# Shaping a nanobody against a rhodanese-like protein

The starting design is a nanobody with no well-defined way of sitting on its target, a rhodanese-like domain-containing protein from an unclassified Thermopetrobacter. All structures here come from modelling, and the effects on binding are predicted from those models rather than measured.

Target sequence (possibly one domain of the protein): MLNFFSAPGSTMSARDAHAAAKSGDIILIDIRTPNEWAKTGVPEGAKAISASDPNFLARLNELTGGDQKKKIAVICATGGRSGQVSQALRQYGWENVIDVSEGVMGNMSAPGWARSGLPLAPFNG

Starting nanobody: DVQLQASGGGSVQAGGSLRLSCVASQNLSFFFDVGWYRQVPGSQRERVALIRGGSASYAGSVEGRFTISRDNAKNSIYLQMNNLKPEDSAVYYCRASLFGSYWGQGTQVTVSS

Computed backbone of the complex, before any changes:
């Protein structure tokens, strides 16, 4: 059973995030660090933009054309960081931020992207 | 690895002002919580001011007198301290936190009555 943090109508399973990113229905962002991307690869269909990147908002505006109504989904390793980032983005005015709360590596509630067998693309810098 | 360097402490008489500065070794993203903490010998370190998601908050004992600010172009976090009181005397530490916490070395503030 998936755990729904922040009663949010704003969470999505890794499997659903993969399908939605592939179809173009969402912009999926892996917010982990470059070292983490190097170790595991990046979820297929995701943009790799670290939450620690000082240009994060500028890059997000480029991806969305500045349209804060675009559906964006954020994924981290285990769901902690993506929960914080999604909440901060909503407070900043992003209306349709989705938290892929099971993460790439999973947590106590769900197996995550990798253990669900979803494809990971190599990160080459 | 983010390194933080705090400065701007010193001695001042009650009623006076000081501005603390904290320079980060690299640019910090919007998502970093940044803050100032203080510690008196023998006591726990206490939070004085925090910026989270662009919003500032303060301990009740300093509200109205202290202002935290952040200048991302200069990789800097500031604490403007006005109307200082002897009980504000402490070592002040800056903190930046996102995936983990990074602390400055501290800067001493001493307020004489």
């Amino acid at each position: 059973m998936l755990n729904f943090f922040s009663a949010p109508g704003s969470t999505m399973s890794a499997r659903d995030a993969h399908a939605a990113a592939k179809s173009g229905d969402i912009i999926l962002i892996d917010i982990r660090t470059p070292n983490e991307w190097a170790k595991t690869g990046v979820p297929e269909g995701a943009k790799a933009i670290s939450a620690s990147d000082p240009n994060f908002l500028a890059r997000l505006n480029e991806l969305t054309g500045g349209d804060q109504k675009k559906k964006i989904a954020v994924i981290c390793a285990t769901g902690g960081r993506s929960g914080q980032v999604s909440q901060a983005l909503r407070q900043y005015g992003w209306e349709n931020v989705i938290d892929v709360s099971e993460g790439v590596m999973g947590n106590m509630s769900a197996p995550g992207w990798a253990r669900s067998g979803l494809p990971l693309a190599p990160f080459n810098g | 690895d983010v390194q933080l360097q705090a400065s701007g402490g010193g001695s001042v008489q009650a009623g006076g002002s000081l501005r603390l500065s904290c320079v980060a070794s690299q640019n910090l993203s919007f998502f970093f919580d940044v803050g100032w903490y203080r510690q008196v010998p023998g006591s726990q370190r206490e939070r004085v001011a925090l910026i989270r998601g662009g919003s500032a908050s303060y301990a009740g004992s300093v509200e109205g007198r202290f202002t935290i600010s952040r200048d991302n172009a200069k990789n800097s976090i500031y604490l403007q301290m006005n109307n200082l009181k002897p009980e504000d005397s402490a070592v002040y530490y800056c903190r930046a936190s996102l995936f983990g916490s990074y602390w400055g070395q501290g800067t001493q503030v001493t307020v004489s009555s």

Residues are numbered sequentially along each chain, not by an antibody scheme. Each step alters the template, meaning the best design so far, and is compared with it. Substitutions are always in the binder, whose recognition loops are CDR1, CDR2 and CDR3.

## The CDR1 loop

Step 1. What happens when F30I trades an aromatic ring for a branched side chain?

Result: The modelled interface improves, and F30I enters the template. The previously unsettled binder now has a defined pose, with I30 resting against target L57 and Y92. Compact, oily isoleucine probably fits this hydrophobic patch better than a broad ring.

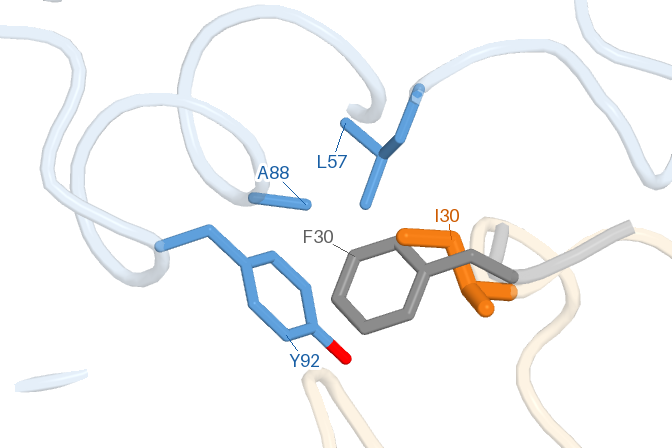
F30I near target L57, A88 and Y92, with the old side chain gray, the new one orange and target residues blue. Dashes in these pictures mark polar contacts in a single prediction; some don't hold up in repeat predictions, and the text doesn't count them.

Step 2. How does the same exchange fare two residues along, as F32I?

Result: It is expected to hurt, so F32 stays. The ring only grazes target S52, yet with isoleucine the binder has no reliable placement. That slight contact hardly explains the loss; perhaps F32 supports the loop's shape.

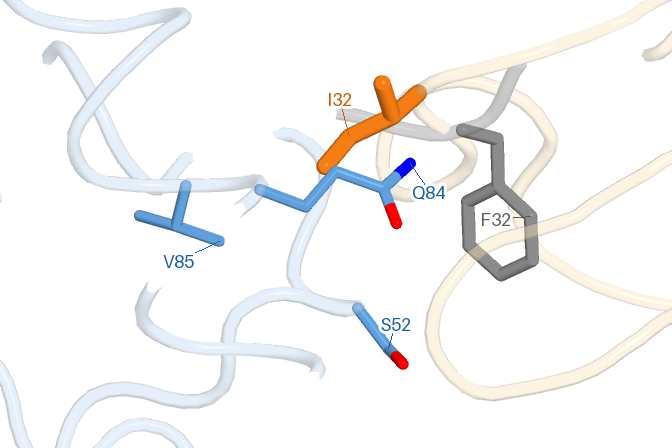
F32I overlaid on the template's pose, near target S52, Q84 and V85.

Step 3. What about S29L, which replaces a small polar residue with a larger, nonpolar one?

Result: The modelled interface deteriorates, and S29 is kept. Serine hydrogen-bonds to the backbone of target A51 and lies against target S52. Leucine has no hydroxyl to offer and may crowd this target loop, which could be why the pose becomes uncertain.

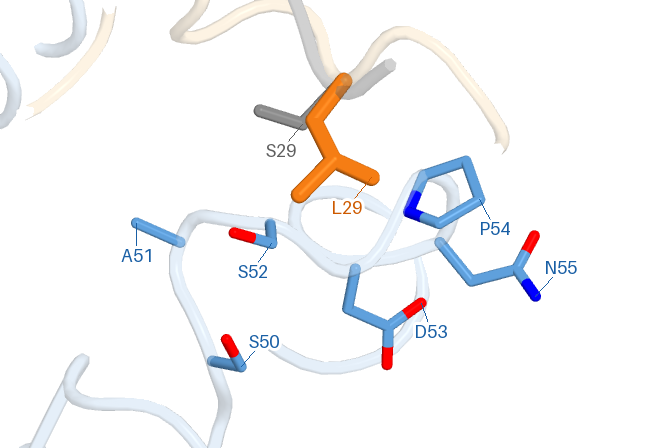
S29L overlaid on the template's pose, beside target S50 through N55.

Step 4. What does F31Y do by adding a hydroxyl to the ring?

Result: The change is expected to hurt badly and is dropped. F31 nestles among target A51, F56, V85, A88 and L89, while its backbone hydrogen-bonds to target Q84. With tyrosine, no clear pose emerges. This hydrophobic pocket probably offers neither room nor a partner for a hydroxyl.

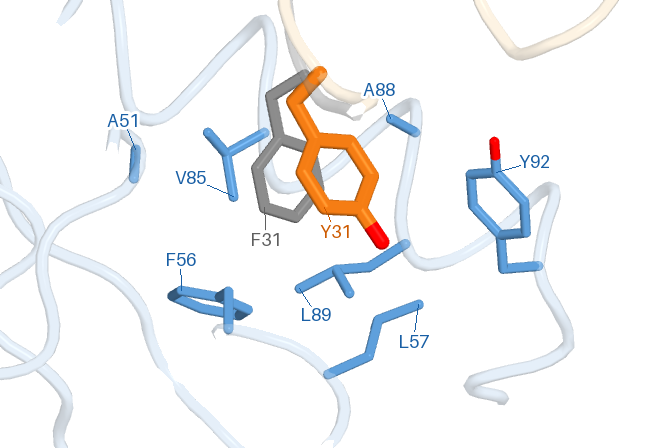
F31Y overlaid on the template's pose, among target A51, F56, V85, A88 and L89.

Step 5. How does the loop respond to a rigid proline, S29P?

Result: The modelled interface deteriorates sharply, and the template stands. The model can no longer place the binder with confidence. Like leucine, proline lacks the hydroxyl that likely links S29 to target A51, and its ring may also bend CDR1 unfavorably.

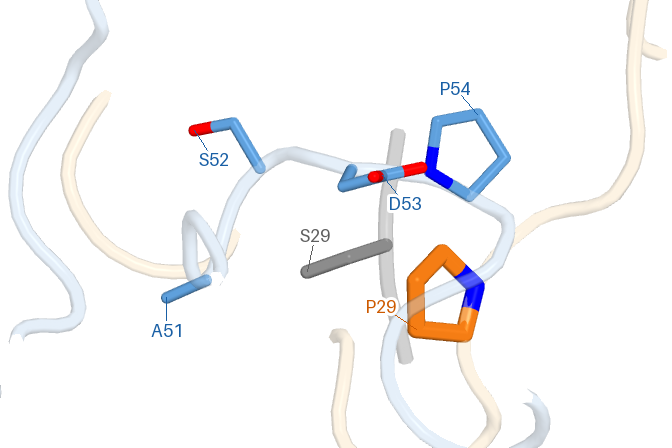
S29P beside target A51, S52, D53 and P54.

## CDR2, CDR3 and the flanks of CDR1

Step 6. In CDR2, what follows when G54K puts a long, charged side chain where there was none?

Result: This is expected to help, and K54 is carried forward. Glycine only brushes target Y92, whereas lysine lies against it and gains a backbone hydrogen bond with target Q91. The benefit plausibly comes from that bond and lysine's hydrocarbon stem, since no salt bridge appears.

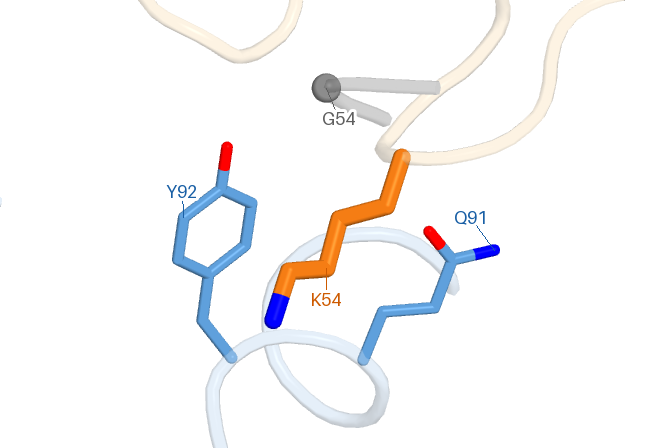
G54K beside target Q91 and Y92.

Step 7. In CDR3, what is the effect of shrinking a ring to a methyl group with F99A?

Result: The modelled interface improves, so A99 joins the template. F99 makes only glancing contact with target R81. Alanine sits against target G80 and R81, and its backbone hydrogen-bonds to target Q84. Removing bulk seems to let the loop approach this helix more closely.

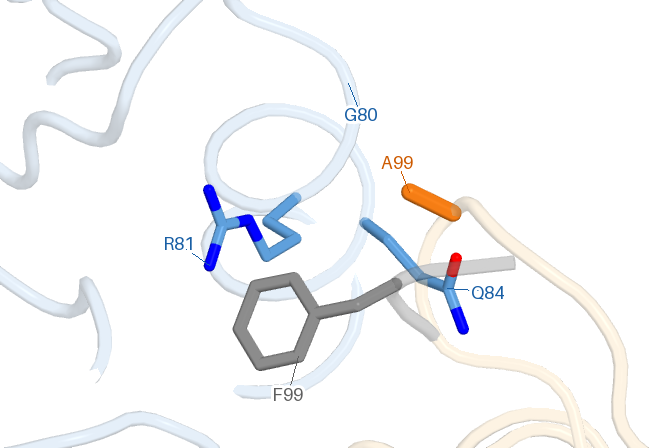
F99A near target G80, R81 and Q84, with the earlier binder overlaid on the new pose.

Step 8. Back in CDR1, what comes of leucine at position 32, F32L?

Result: A large deterioration of the modelled interface leaves F32 in place. The ring now skims target S52 and Q84, and without it the pose is again ill-defined. Both aliphatic replacements fare poorly, suggesting that the ring matters structurally despite its light contacts.

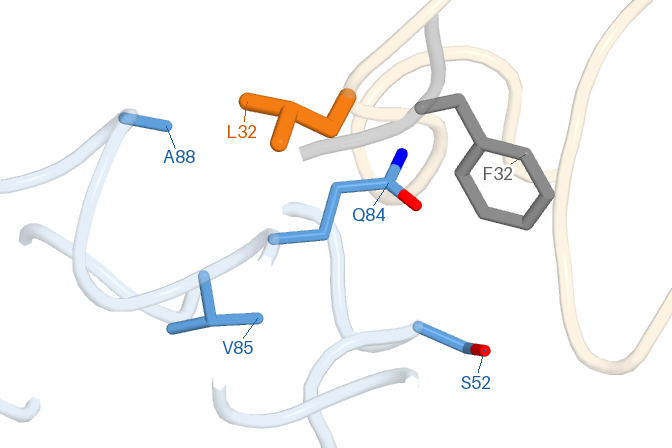
F32L overlaid on the template's pose, near target S52, Q84, V85 and A88.

Step 9. What happens when N27V swaps an amide in CDR1 for a nonpolar group?

Result: The modelled interface is essentially unchanged, and the template keeps N27. Either side chain leans on target P54, so this contact appears not to depend on polarity.

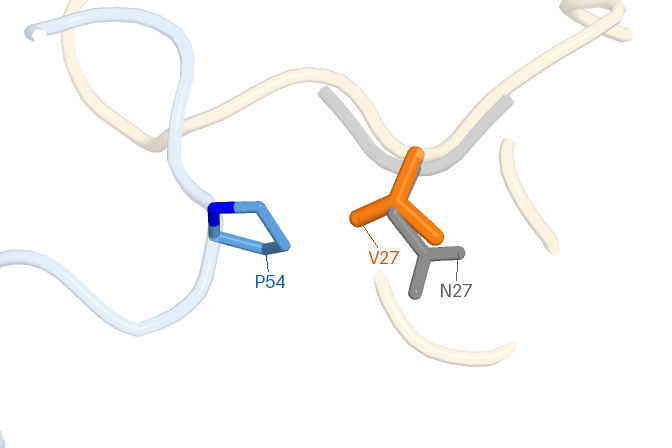
N27V beside target P54.

Step 10. How does CDR3 take L98I, which merely moves a side-chain branch?

Result: The substitution is expected to hurt and is not kept. L98 touches target A51, R81 and Q84, while isoleucine holds on to R81 and Q84 but misses A51. Branching nearer the backbone probably shortens its reach toward the target loop.

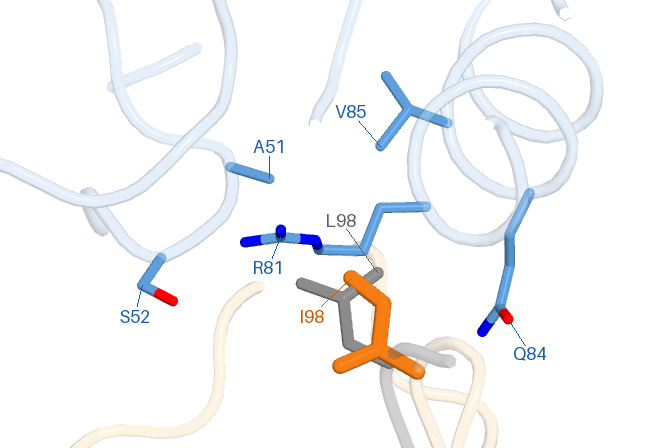
L98I among target A51, S52, R81, Q84 and V85.

## Across the three loops

Step 11. What do G53D in CDR2 and S97A and A99L in CDR3 do together?

Result: The modelled interface deteriorates greatly, and none is adopted. In the template, G53 lightly meets target Q91 and Y92, S97 and A99 make backbone hydrogen bonds to target Q84, and A99 sits against target G80 and R81. The variant has no dependable pose. Renewed bulk at binder position 99 would fit the lesson of F99A, but any of the three could be responsible.

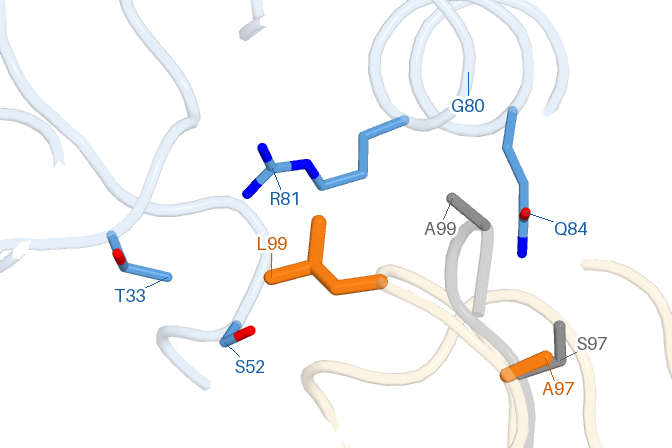
A99L and S97A overlaid on the template's pose, near target G80, R81 and Q84.

Step 12. What if L98R brings a positive charge into CDR3?

Result: It is expected to hurt severely, so L98 remains. Leucine's fit against target A51, R81 and Q84 gives way to an uncertain pose. Arginine may be too long for the space and repelled by target R81. Taken with L98I, this suggests that both shape and charge matter here.

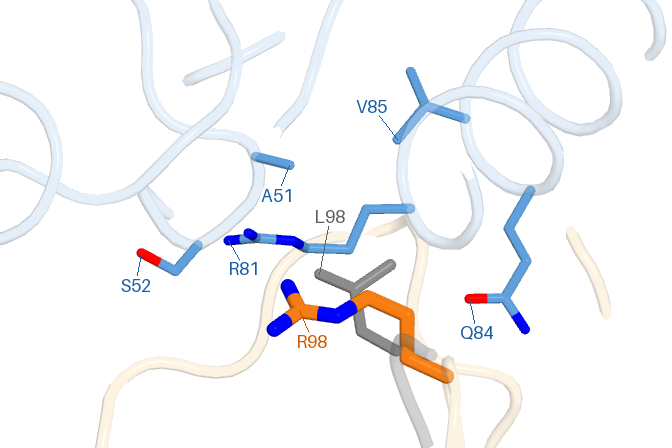
L98R among target A51, S52, R81, Q84 and V85.

Step 13. How does F31Y fare on a template that now carries K54 and A99?

Result: Once more the modelled interface deteriorates steeply, and F31 is retained. Phenylalanine still fills the pocket formed by target A51, F56, V85, A88 and L89, while the tyrosine variant finds no settled position. The gains elsewhere apparently cannot offset a hydroxyl at this spot.

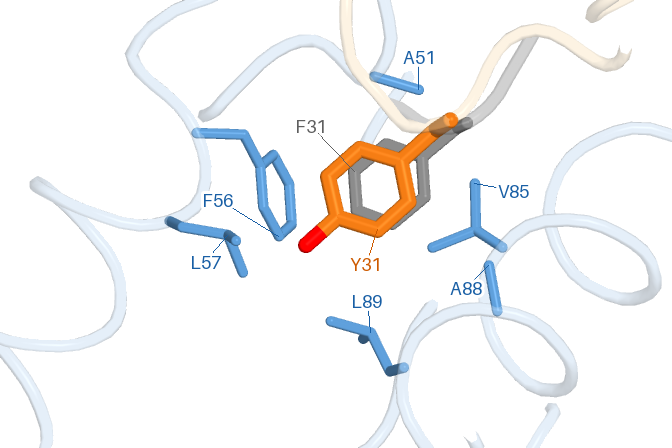
F31Y overlaid on the template's pose, with target A51, F56, L57, V85, A88 and L89.

Step 14. What comes of combining S29T and F31M in CDR1 with K54I in CDR2?

Result: The set is expected to hurt considerably and is discarded. T29 preserves serine's contacts with target A51 and S52, and I54 preserves lysine's with target Q91 and Y92. M31 keeps target F56, V85 and L89 and the backbone bond to Q84, but loses A51 and A88. Binder L98 also loses target A51. A poorly filled pocket is a plausible cause, though no substitution is tested alone.

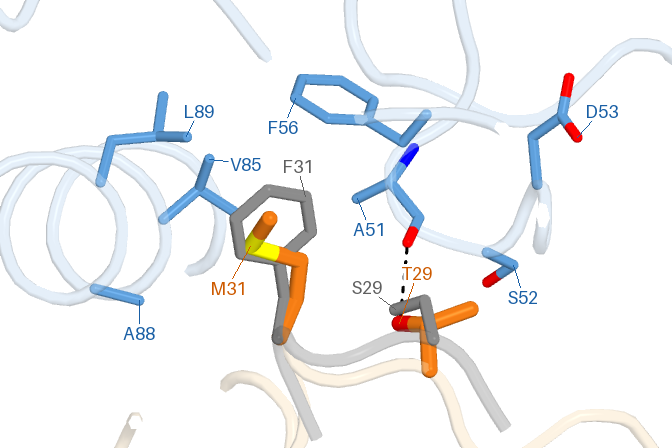
F31M and S29T near target A51, S52, F56, V85, A88 and L89.

Step 15. What does I30Y do by placing a hydroxyl-bearing ring in CDR1?

Result: The modelled interface suffers a major deterioration, and I30 stays. Isoleucine's contacts with target L57 and Y92 give way to an unresolved pose, like that seen with the original F30. Together, the two rings suggest that this patch favors a compact aliphatic group.

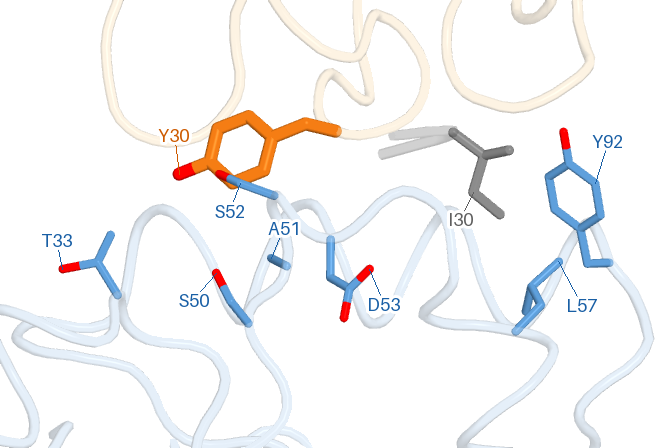
I30Y overlaid on the template's pose, near target A51, S52, L57 and Y92.

Step 16. In CDR2, what follows from giving position 53 a branched side chain, G53I?

Result: This is expected to hurt greatly, so G53 is kept. Glycine just reaches target Q91 and Y92, and with isoleucine the binder's placement becomes doubtful. The loop may need glycine's small size or backbone freedom, a reading also compatible with the set containing G53D.

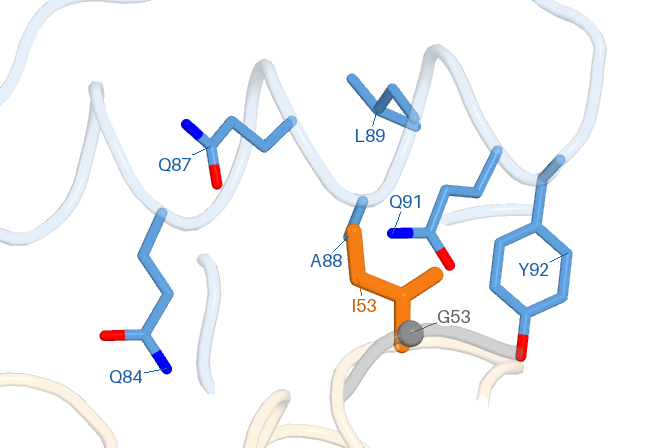
G53I overlaid on the template's pose, near target Q87, A88, Q91 and Y92.

Step 17. What is the joint effect of R52S and S55R in CDR2 and G100R in CDR3?

Result: Together they are expected to help, and all three enter the template. Binder R52 only skirts target Q91, and its serine replacement lightly touches target Q87 and Q91. Binder position 55 goes from grazing target Q91 to lying against it, plausibly through arginine's longer reach. Position 100 has no lasting target contact either way. The credit cannot be assigned to any one substitution.

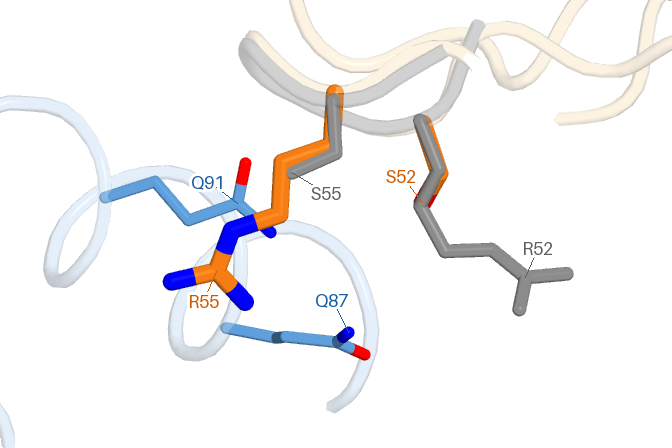
S55R and R52S near target Q87 and Q91.

## The whole interface

The best design carries F30I, R52S, G54K, S55R, F99A and G100R. Its modelled interface is far better than the starting one, and its pose is predicted with confidence.

Final nanobody: DVQLQASGGGSVQAGGSLRLSCVASQNLSIFFDVGWYRQVPGSQRERVALISGKRASYAGSVEGRFTISRDNAKNSIYLQMNNLKPEDSAVYYCRASLARSYWGQGTQVTVSS

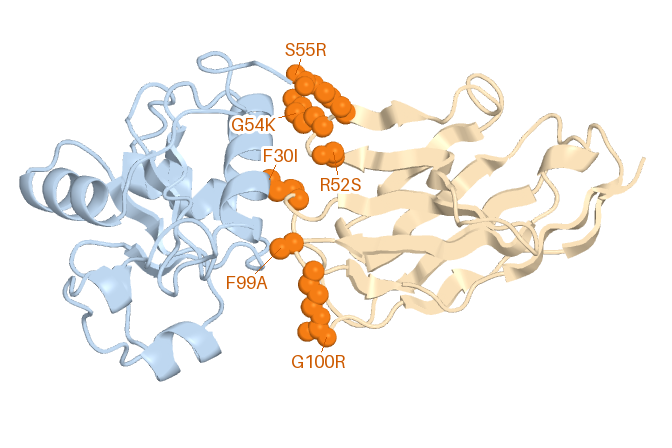
The final complex, with the target pale blue, the binder pale orange and side chains that differ from the start as orange spheres.

At the center, the predictions favor phenylalanine at binder position 31, filling the hydrophobic pocket of target A51, F56, V85, A88 and L89. Beside it they favor compact isoleucine at 30 against target L57 and Y92, small polar serine at 29 bonding to target A51, and the ring at 32. Position 27 tolerates asparagine or valine.

Along the target helix from G80 to Y92, they favor leucine at binder position 98 and little bulk at 99, with the backbones of 31, 97 and 99 hydrogen-bonding to target Q84. Near target Q91 and Y92, they favor glycine at binder position 53 and a long side chain such as lysine at 54. Arginine at 55 is supported only as part of a group.

The predictions argue against rings at binder positions 30 and 99, tyrosine at 31, leucine or proline at 29, aliphatic replacements at 32, bulk at 53, and isoleucine or arginine at 98.